User: What are the target and the starting design, and how do they sit together?

Expert: The target is a PD-(D/E)XK nuclease family protein from a Chloroflexota bacterium: MVNLRSGGPYIWATWLPRLLSGESSCEWAGWFKARHDGGSWVKRPSDFDQTQWLLNHTALLNEQRREWEGRGYEVFTEGQNSFNLRGKTAVLAGKPDLVARRGDEVVVIDAKTGKPGPAHAIQVAIYQYALPRALKRYRGLTLAGQVAYQDHQVEVPVQTVDKAFVQNVGQLITRLAAEIPARQVPSLDECRYCEITSADCPVRVEGSSVEEGVTEDF

The starting design is a 66-residue minibinder: QSEIDRAFDSLSEKEKEELKEFFESGDPDELYEFLEKKGLLKDGVSFEEVNAFILKKLFGIDVDFQ

Modelled complex:
Amino acid sequence: MVNLRSGGPYIWATWLPRLLSGESSCEWAGWFKARHDGGSWVKRPSDFDQTQWLLNHTALLNEQRREWEGRGYEVFTEGQNSFNLRGKTAVLAGKPDLVARRGDEVVVIDAKTGKPGPAHAIQVAIYQYALPRALKRYRGLTLAGQVAYQDHQVEVPVQTVDKAFVQNVGQLITRLAAEIPARQVPSLDECRYCEITSADCPVRVEGSSVEEGVTEDF
Amino acid sequence: QSEIDRAFDSLSEKEKEELKEFFESGDPDELYEFLEKKGLLKDGVSFEEVNAFILKKLFGIDVDFQ
């Protein structure tokens, strides 16, 4: 039996960027996860190689940490940056990879081992908004941001977190926290990587326009 | 026996299946949330160390992070 979260709607920051960029359209999936206890529903296994991802991500994270420390920054990692930002309708949760600080100069860095995409900068911008509001360590500071790929970086300037951006994030959070969700968006593209099964999403599209016969090791 | 080893061994078979399910679903934040609720993120143990432990105990895979 699927249970509501006892503490009310709870949204991981990583669930928002693709919806905000338009790369994903199924807000219902975000709503379902925001409102329901994660232990109370069955998840579809990912085809993604979690072991290889973990190795690659950790290596990049450690390389970035060493680089920023070598430039004289104090670096905070992983759980040190974990936050719960309480809003009117929900809690926004995050665990930013790296935050580098030197005096009042603060940069949040997110390590990405996959292909570049527009959602990556949006994720960083959400952290730039959330960190000074959620953690005493960053209170009163204005954070710059960076997406760190394996062979280059993309800057996310302070100006990315403007009034319109904050409004868009807040409106999406409000919709994902609502008692009545947006409609499901069943399609091969939306459902292919969705972890919610047909047990909870009866309109889920299972599909195979994808060529069969070889499983990729990502 | 290490502290994480004891915490893992105290999990029920249902909880171990839940842990496997969270790990395999591919959302590291949901996994982090589950681990935190179950007390598997103890003082001084990183998320990467816990993931390496999960790989070994549930999947028989040894990894070494630098």
């Amino acid at each position: 039996m699927v249970n509501l979260r006892s503490g009310g709607p709870y949204i991981w920051a990583t669930w928002l960027p693709r919806l905000l960029s338009g790369e994903s359209s199924c807000e219902w999936a975000g709503w379902f996860k925001a409102r329901h206890d994660g232990g109370s529903w069955v998840k579809r296994p990912s085809d993604f190689d979690q072991t290889q991802w973990l190795l690659n991500h950790t290596a990049l994270l450690n390389e970035q940490r060493r680089e920023w420390e070598g430039r004289g920054y104090e670096v905070f990692t992983e759980g040190q940056n974990s936050f719960n930002l309480r809003g009117k309708t929900a809690v926004l949760a995050g665990k930013p990879d790296l935050v580098a600080r030197r005096g009042d100069e603060v940069v949040v860095i997110d390590a990405k081992t996959g292909k570049p995409g527009p959602a990556h900068a949006i994720q960083v911008a959400i952290y730039q908004y959330a960190l000074p509001r959620a953690l005493k360590r960053y209170r009163g500071l204005t954070l710059a941001g960076q997406v760190a790929y394996q062979d280059h970086q993309v800057e996310v300037p302070v100006q990315t977190v403007d009034k319109a951006f904050v409004q868009n994030v807040g409106q999406l959070i409000t919709r994902l926290a609502a008692e009545i969700p947006a409609r499901q968006v069943p399609s091969l593209d939306e459902c292919r990587y969705c972890e919610i099964t047909s047990a909870d999403c009866p309109v889920r599209v299972e599909g195979s326009s994808v060529e069969e016969g070889v499983t990729e090791d990502f | 026996q290490s502290e994480i080893d004891r915490a893992f061994d105290s999990l029920s078979e249902k909880e171990k299946e839940e842990l496997k399910e969270f790990f395999e679903s591919g959302d590291p934040d949901e996994l982090y949330e589950f681990l935190e609720k179950k007390g598997l993120l103890k003082d001084g143990v990183s998320f990467e160390e816990v993931n390496a432990f999960i790989l070994k105990k549930l999947f028989g895979i040894d990894v070494d992070f630098q």

All structures and binding outcomes here are computed predictions, not measurements. The binder's second helix lies along a target loop around Lys43, and its third meets the target's Trp12, Thr14 and Trp15. Its fourth helix and tail rest against a target helix bearing Leu54, Leu55 and Thr58.

User: The binder's Tyr32 rests against the target's Trp12 and Lys95. Does the Tyr32 to Met variant hold on more tightly?

Expert: Seemingly not; its predicted grip loosens greatly, and it has no reliable placement. A flexible methionine probably cannot replace the ring's broad, flat surface.

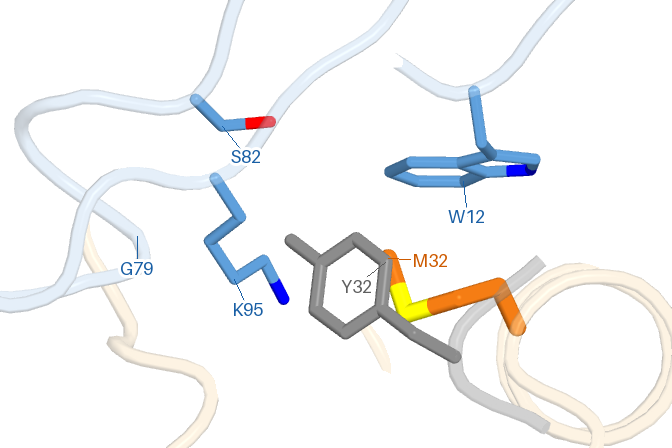
Tyr32 to Met near the target's Trp12 and Lys95, with the old side chain gray, the new one orange and target residues blue. These views use one predicted model apiece and draw its polar contacts as dashes; the text goes by what most predictions agree on, which may be fewer bonds.

User: Phe65, in the binder's tail, touches the target's Leu54, Leu55 and Thr58. Is Phe65 to Asp predicted to strengthen or weaken binding?

Expert: To weaken it sharply, leaving the binding position uncertain. Pressing a charge against this largely hydrophobic patch is probably costly.

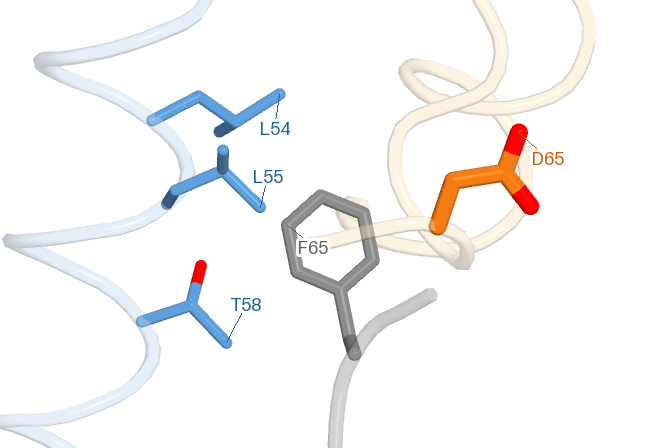
Phe65 to Asp, overlaid on the parent's pose, beside the target's Leu54, Leu55 and Thr58.

User: The binder's Glu30 contacts the target's Trp15, near the like-charged Glu195. What happens to affinity with Glu30 to Gln?

Expert: Predicted affinity falls steeply, and no dependable complex emerges. Removing a repulsion might be expected to help, so the contacts don't explain this.

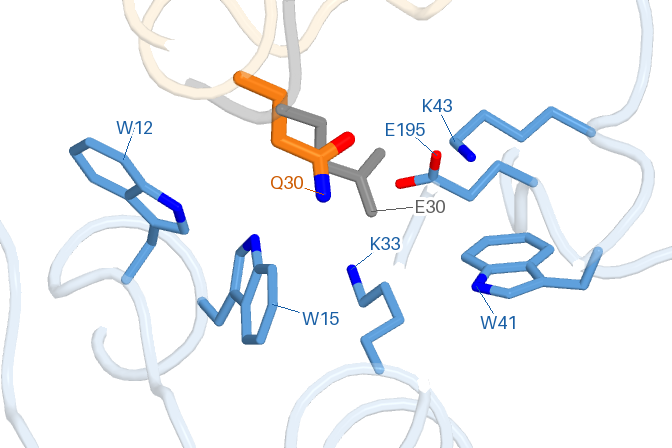
Glu30 to Gln, with target residues including Trp15, Lys43 and Glu195.

User: The binder's Lys37 forms a salt bridge with the target's Asp37. True or false: Lys37 to Tyr would boost affinity.

Expert: False; predicted affinity drops heavily, and the binder's placement becomes doubtful. A bulky ring may fit this polar spot poorly.

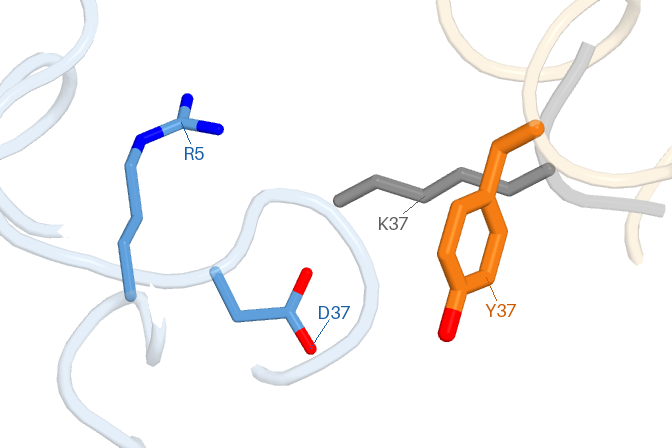
Lys37 to Tyr beside the target's Arg5 and Asp37.

User: Back at the binder's Glu30, against the target's Trp15, would Glu30 to Asp tighten or loosen the grip?

Expert: Loosen it greatly, by prediction, with no clear binding arrangement. Since aspartate keeps the charge and glutamine keeps the length, the site may need both.

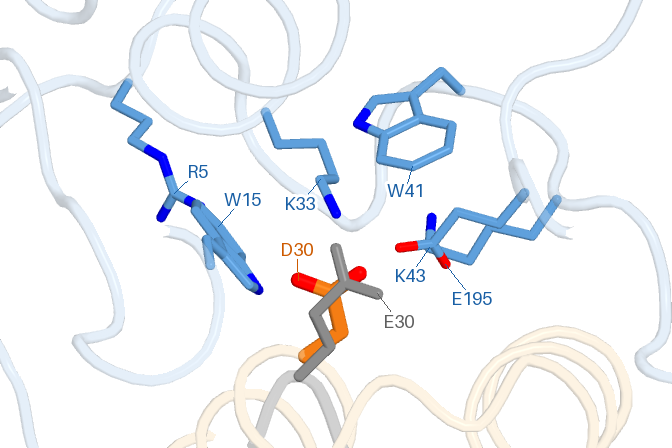
Glu30 to Asp, overlaid on the parent's pose, with target residues including Trp15 and Glu195.

User: The binder's Ser25 touches the target's Lys43 and hydrogen-bonds to its Glu195. Does Ser25 to Phe make a better binder?

Expert: No, a worse one is predicted. The ring reaches the target's Lys43, Arg44 and Pro45, but the bond to Glu195 goes, as does a backbone hydrogen bond between binder Glu24 and target Ser46. The added bulk probably pries the backbones apart.

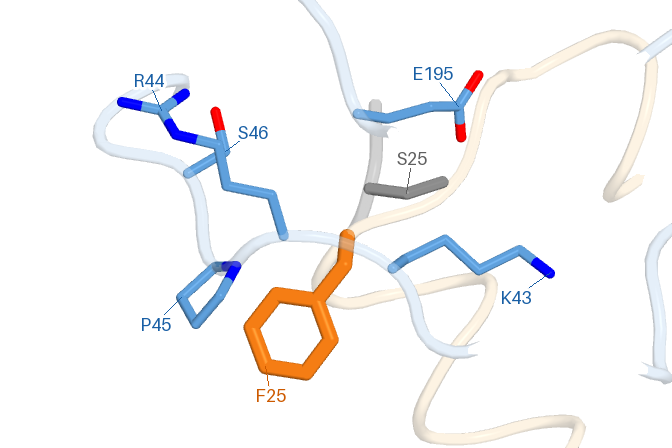
Ser25 to Phe beside the target's Lys43 to Ser46 stretch and Glu195.

User: The binder's Phe65 sits on the target's Leu54, Leu55 and Thr58. Does the Phe65 to Leu variant hold on more tightly?

Expert: Seemingly yes; predicted binding improves, and this becomes the parent sequence. Leucine keeps the target's Leu54 and Thr58 but not Leu55. The backbones of binder Phe23 and Glu24 gain hydrogen bonds to target Gln50, and binder Glu48 reaches target Leu54, while binder Pro28 leaves target Trp53. A smaller hydrophobic side chain may let the whole binder settle more favorably.

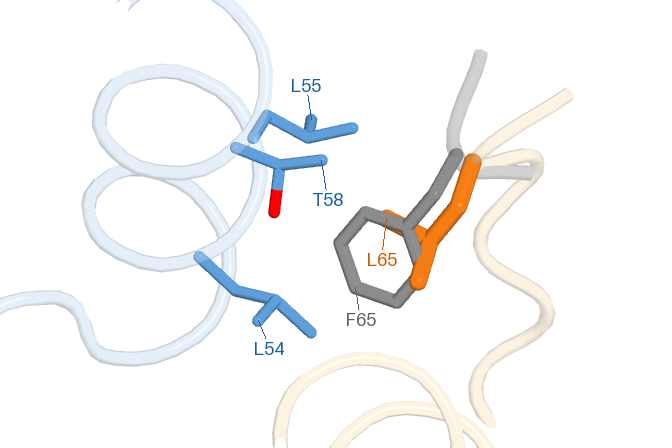
Phe65 to Leu beside the target's Leu54, Leu55 and Thr58.

User: The binder's Asp29 touches the target's Trp12 and Thr14, hydrogen-bonding to the latter. Is Asp29 to Asn predicted to strengthen or weaken binding?

Expert: To weaken it greatly, with no trustworthy fit. The shape is similar, but a neutral amide is probably a poorer hydrogen-bond acceptor for the threonine.

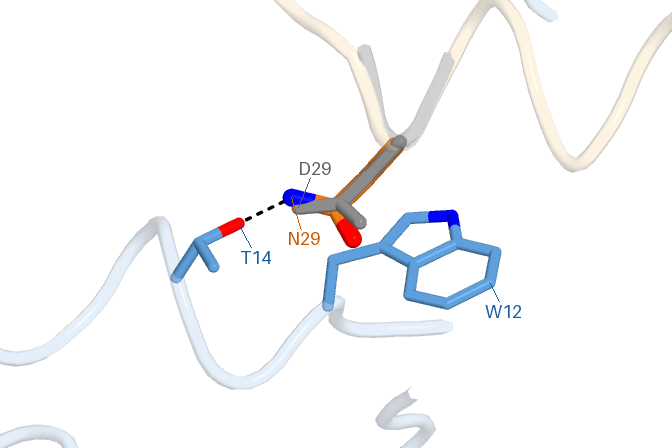
Asp29 to Asn beside the target's Trp12 and Thr14.

User: What happens to affinity when the binder's Lys37, paired with the target's Asp37, undergoes the substitution Lys37 to Gln?

Expert: Predicted affinity holds about steady, and the parent sequence stays. Glutamine makes no lasting target contact, so the salt bridge seems dispensable. Tyrosine's problem was more likely its ring than the missing charge.

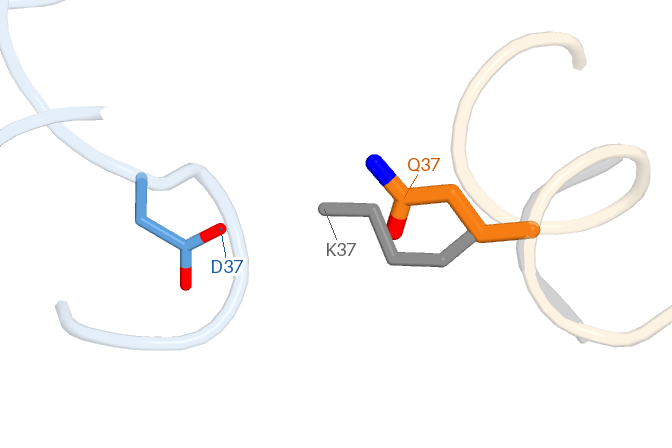
Lys37 to Gln beside the target's Asp37.

User: True or false: Asp29 to Leu, replacing the binder's hydrogen-bond partner for target Thr14, would boost affinity.

Expert: False; predicted affinity plunges, and the binder's position is unresolved. Leucine's side chain cannot hydrogen-bond, and together with asparagine it suggests that the carboxylate matters.

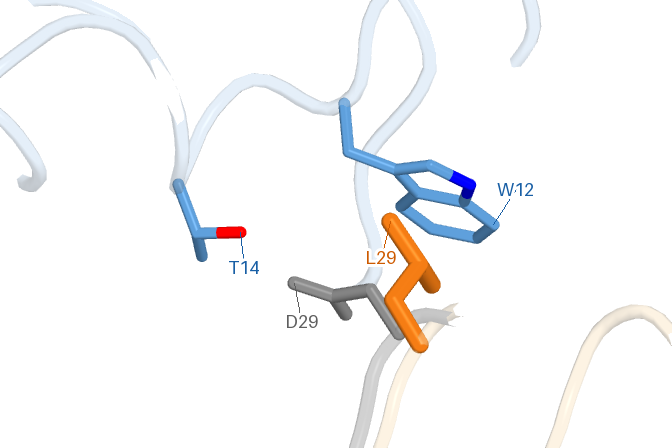
Asp29 to Leu, overlaid on the parent's pose, beside the target's Trp12 and Thr14.

User: The binder's Glu33 makes a salt bridge with the target's Arg5, lies against Tyr10 and Trp12, and hydrogen-bonds to Trp12. Would Glu33 to Val tighten or loosen the grip?

Expert: Loosen it severely, in the prediction, leaving no credible complex. Short, nonpolar valine can supply neither polar interaction, which probably accounts for the drop.

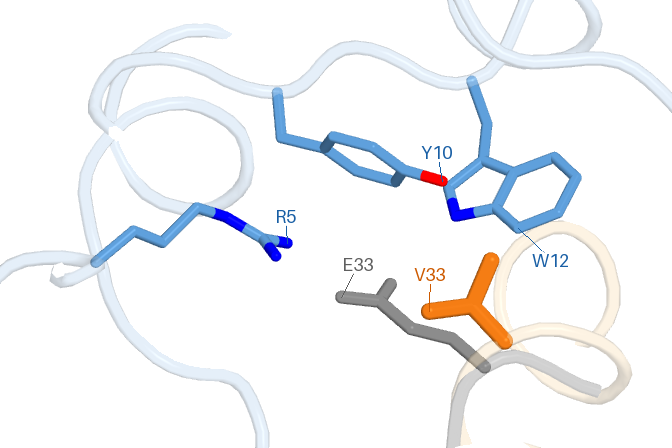
Glu33 to Val, overlaid on the parent's pose, beside the target's Arg5, Tyr10 and Trp12.

User: In the current parent sequence, Ser25 contacts only the target's Lys43. Does Ser25 to Tyr make a better binder?

Expert: No, a much worse one is predicted. Tyrosine touches the target's Pro45 instead, and binder Glu24 loses its backbone hydrogen bonds to target Ser46 and Gln50. As with phenylalanine, crowding is the likely cause.

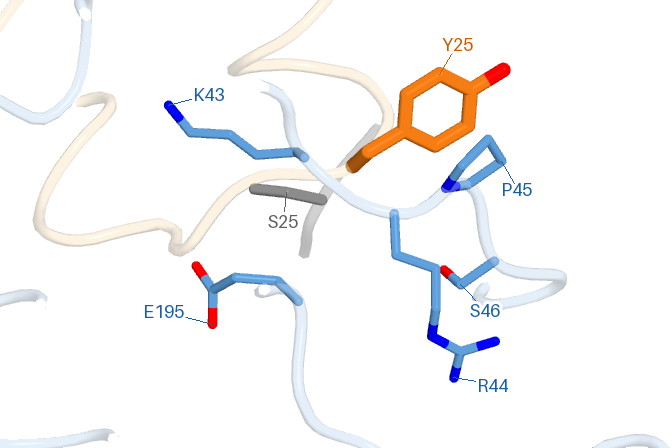
Ser25 to Tyr beside the target's Lys43 to Ser46 stretch and Glu195.

User: At that same contact with target Lys43, does the Ser25 to Arg variant hold on more tightly?

Expert: Seemingly not; the predicted grip is far looser and the placement unreliable. Arginine is probably too large as well, and its charge may be unwelcome beside the lysine.

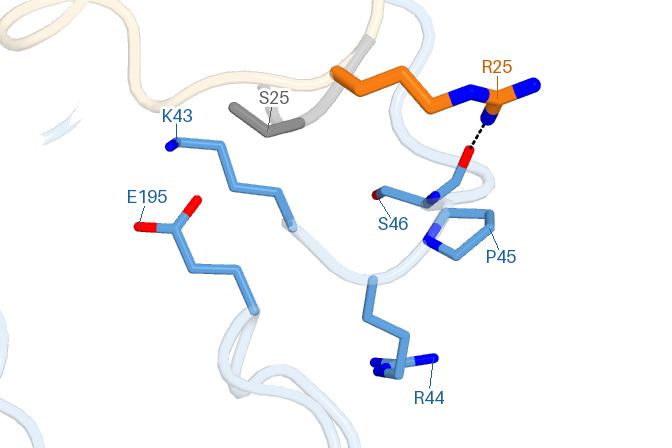
Ser25 to Arg beside the target's Lys43 to Ser46 stretch and Glu195.

User: The binder's Glu33 engages the target's Arg5, Tyr10 and Trp12. Is Glu33 to Met predicted to strengthen or weaken binding?

Expert: To weaken it greatly. Methionine still lies against both rings but loses the salt bridge and hydrogen bond. Binder Glu30 takes over target Arg5 and binder Glu48 bonds to target His57, while the links from binder Glu24 to target Gln50 and binder Lys37 to target Asp37 disappear. Nonpolar contact alone appears insufficient here.

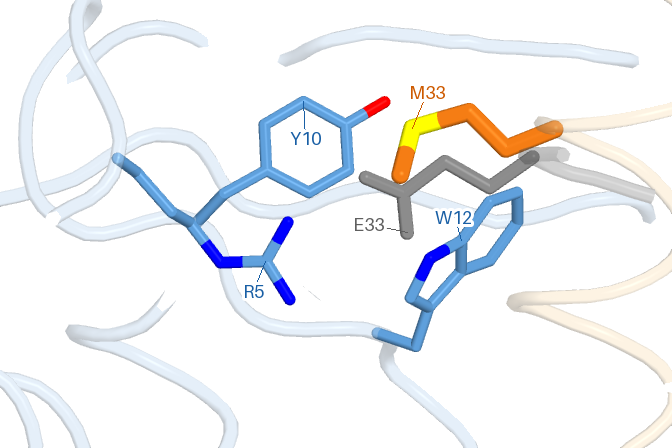
Glu33 to Met beside the target's Arg5, Tyr10 and Trp12.

User: What happens to affinity with Tyr32 to Leu, where the binder meets the target's Trp12 and Lys95?

Expert: Predicted affinity falls a long way, with no settled binding mode. Like methionine, leucine is hydrophobic but not aromatic, suggesting a need for the ring, though tyrosine's hydroxyl could also matter.

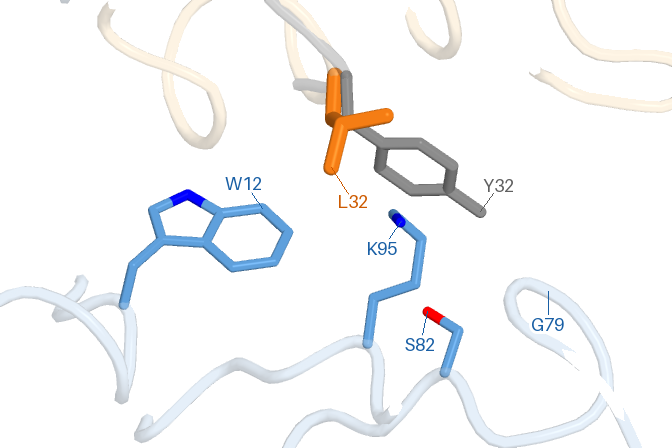
Tyr32 to Leu, overlaid on the parent's pose, near the target's Trp12 and Lys95.

User: The binder's own Ser46, in a loop, only grazes the target's Glu78. True or false: Ser46 to Tyr would boost affinity.

Expert: False; predicted affinity goes down. Tyrosine merely brushes the target's Thr77 and Glu78. Elsewhere, binder Glu30 reaches target Trp41 and the backbone of binder Gln66 bonds to target Asn62, so the contacts leave the decline unexplained.

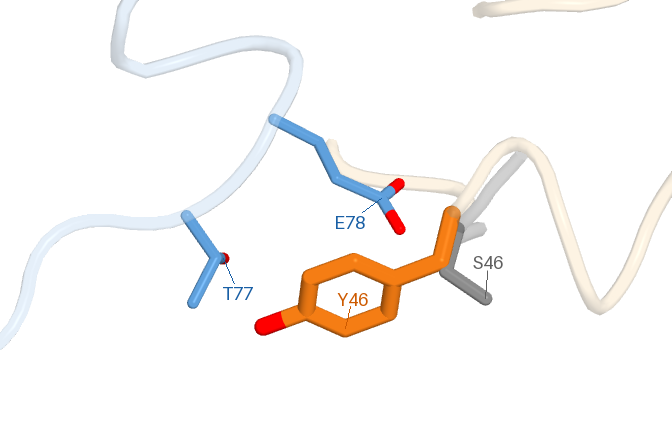
Binder Ser46 to Tyr beside the target's Thr77 and Glu78.

User: Would Ser25 to Ala, where the binder touches target Lys43, tighten or loosen the grip?

Expert: Tighten it, by prediction, and this becomes the parent sequence. Alanine keeps the same contact. It probably fits the tight space, sheds a hydroxyl that no longer bonds to the target, and favors the binder's helix.

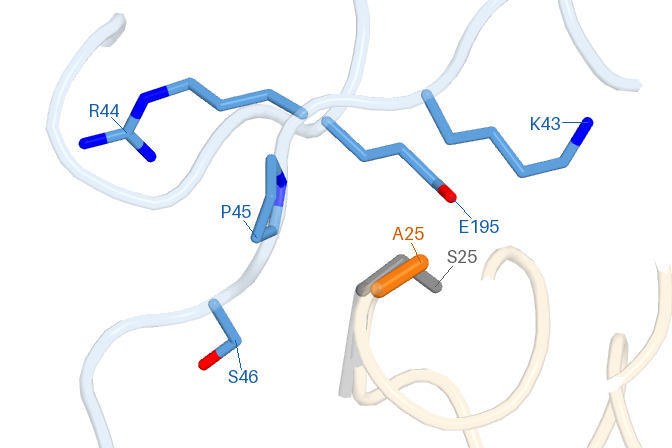
Ser25 to Ala beside the target's Lys43 to Ser46 stretch and Glu195.

User: The binder's Glu24 rests on the target's Pro45, and its backbone hydrogen-bonds to the target's Ser46 and Gln50. Does Glu24 to Gln make a better binder?

Expert: No, predicted binding is about the same, so the parent sequence stays. The Pro45 contact goes but the backbone bonds remain, suggesting that they matter more than the side chain's charge.

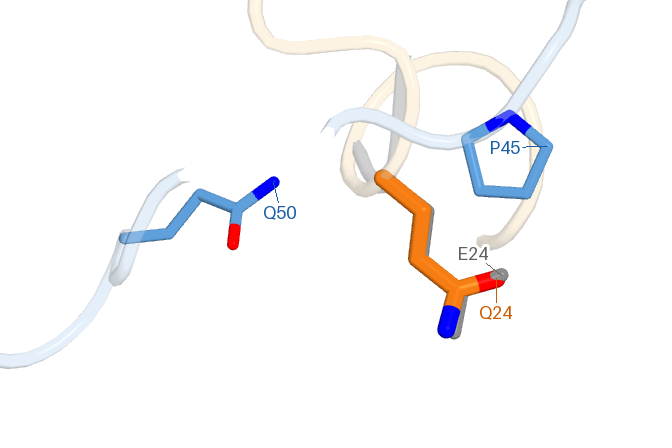
Glu24 to Gln beside the target's Pro45 and Gln50.

User: Which design is best overall?

Expert: The one carrying Phe65 to Leu and Ser25 to Ala, which has a confidently modelled interface and is predicted to bind far better than the start: QSEIDRAFDSLSEKEKEELKEFFEAGDPDELYEFLEKKGLLKDGVSFEEVNAFILKKLFGIDVDLQ

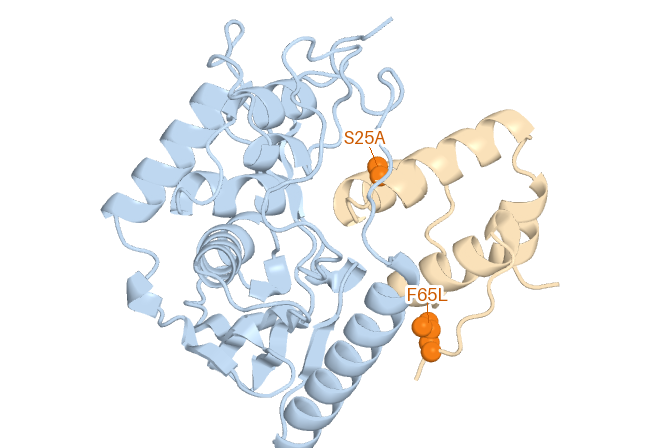
The final complex, with the target pale blue, the binder pale orange and the changed side chains as orange spheres.

User: What does this target want from a binder?

Expert: The predictions favor keeping the binder's third helix precisely matched to the surface around the target's Trp12. That means Asp29 for target Thr14, Glu30 against target Trp15, Tyr32 against target Trp12 and Lys95, and Glu33 for target Arg5 and Trp12. Even conservative changes at 29 and 30 fare badly, as do the aliphatic replacements at 32 and 33.

They also favor a small residue at binder position 25, alanine being the best tried, leaving room for Glu24's backbone to bond with the target's Ser46 and Gln50. Position 65 suits a medium-sized hydrophobic side chain, leucine, against the target's Leu54 and Thr58. Binder positions 24 and 37 tolerate glutamine. The changes to avoid are bulk at 25, a negative charge at 65, and tyrosine at 37 or 46.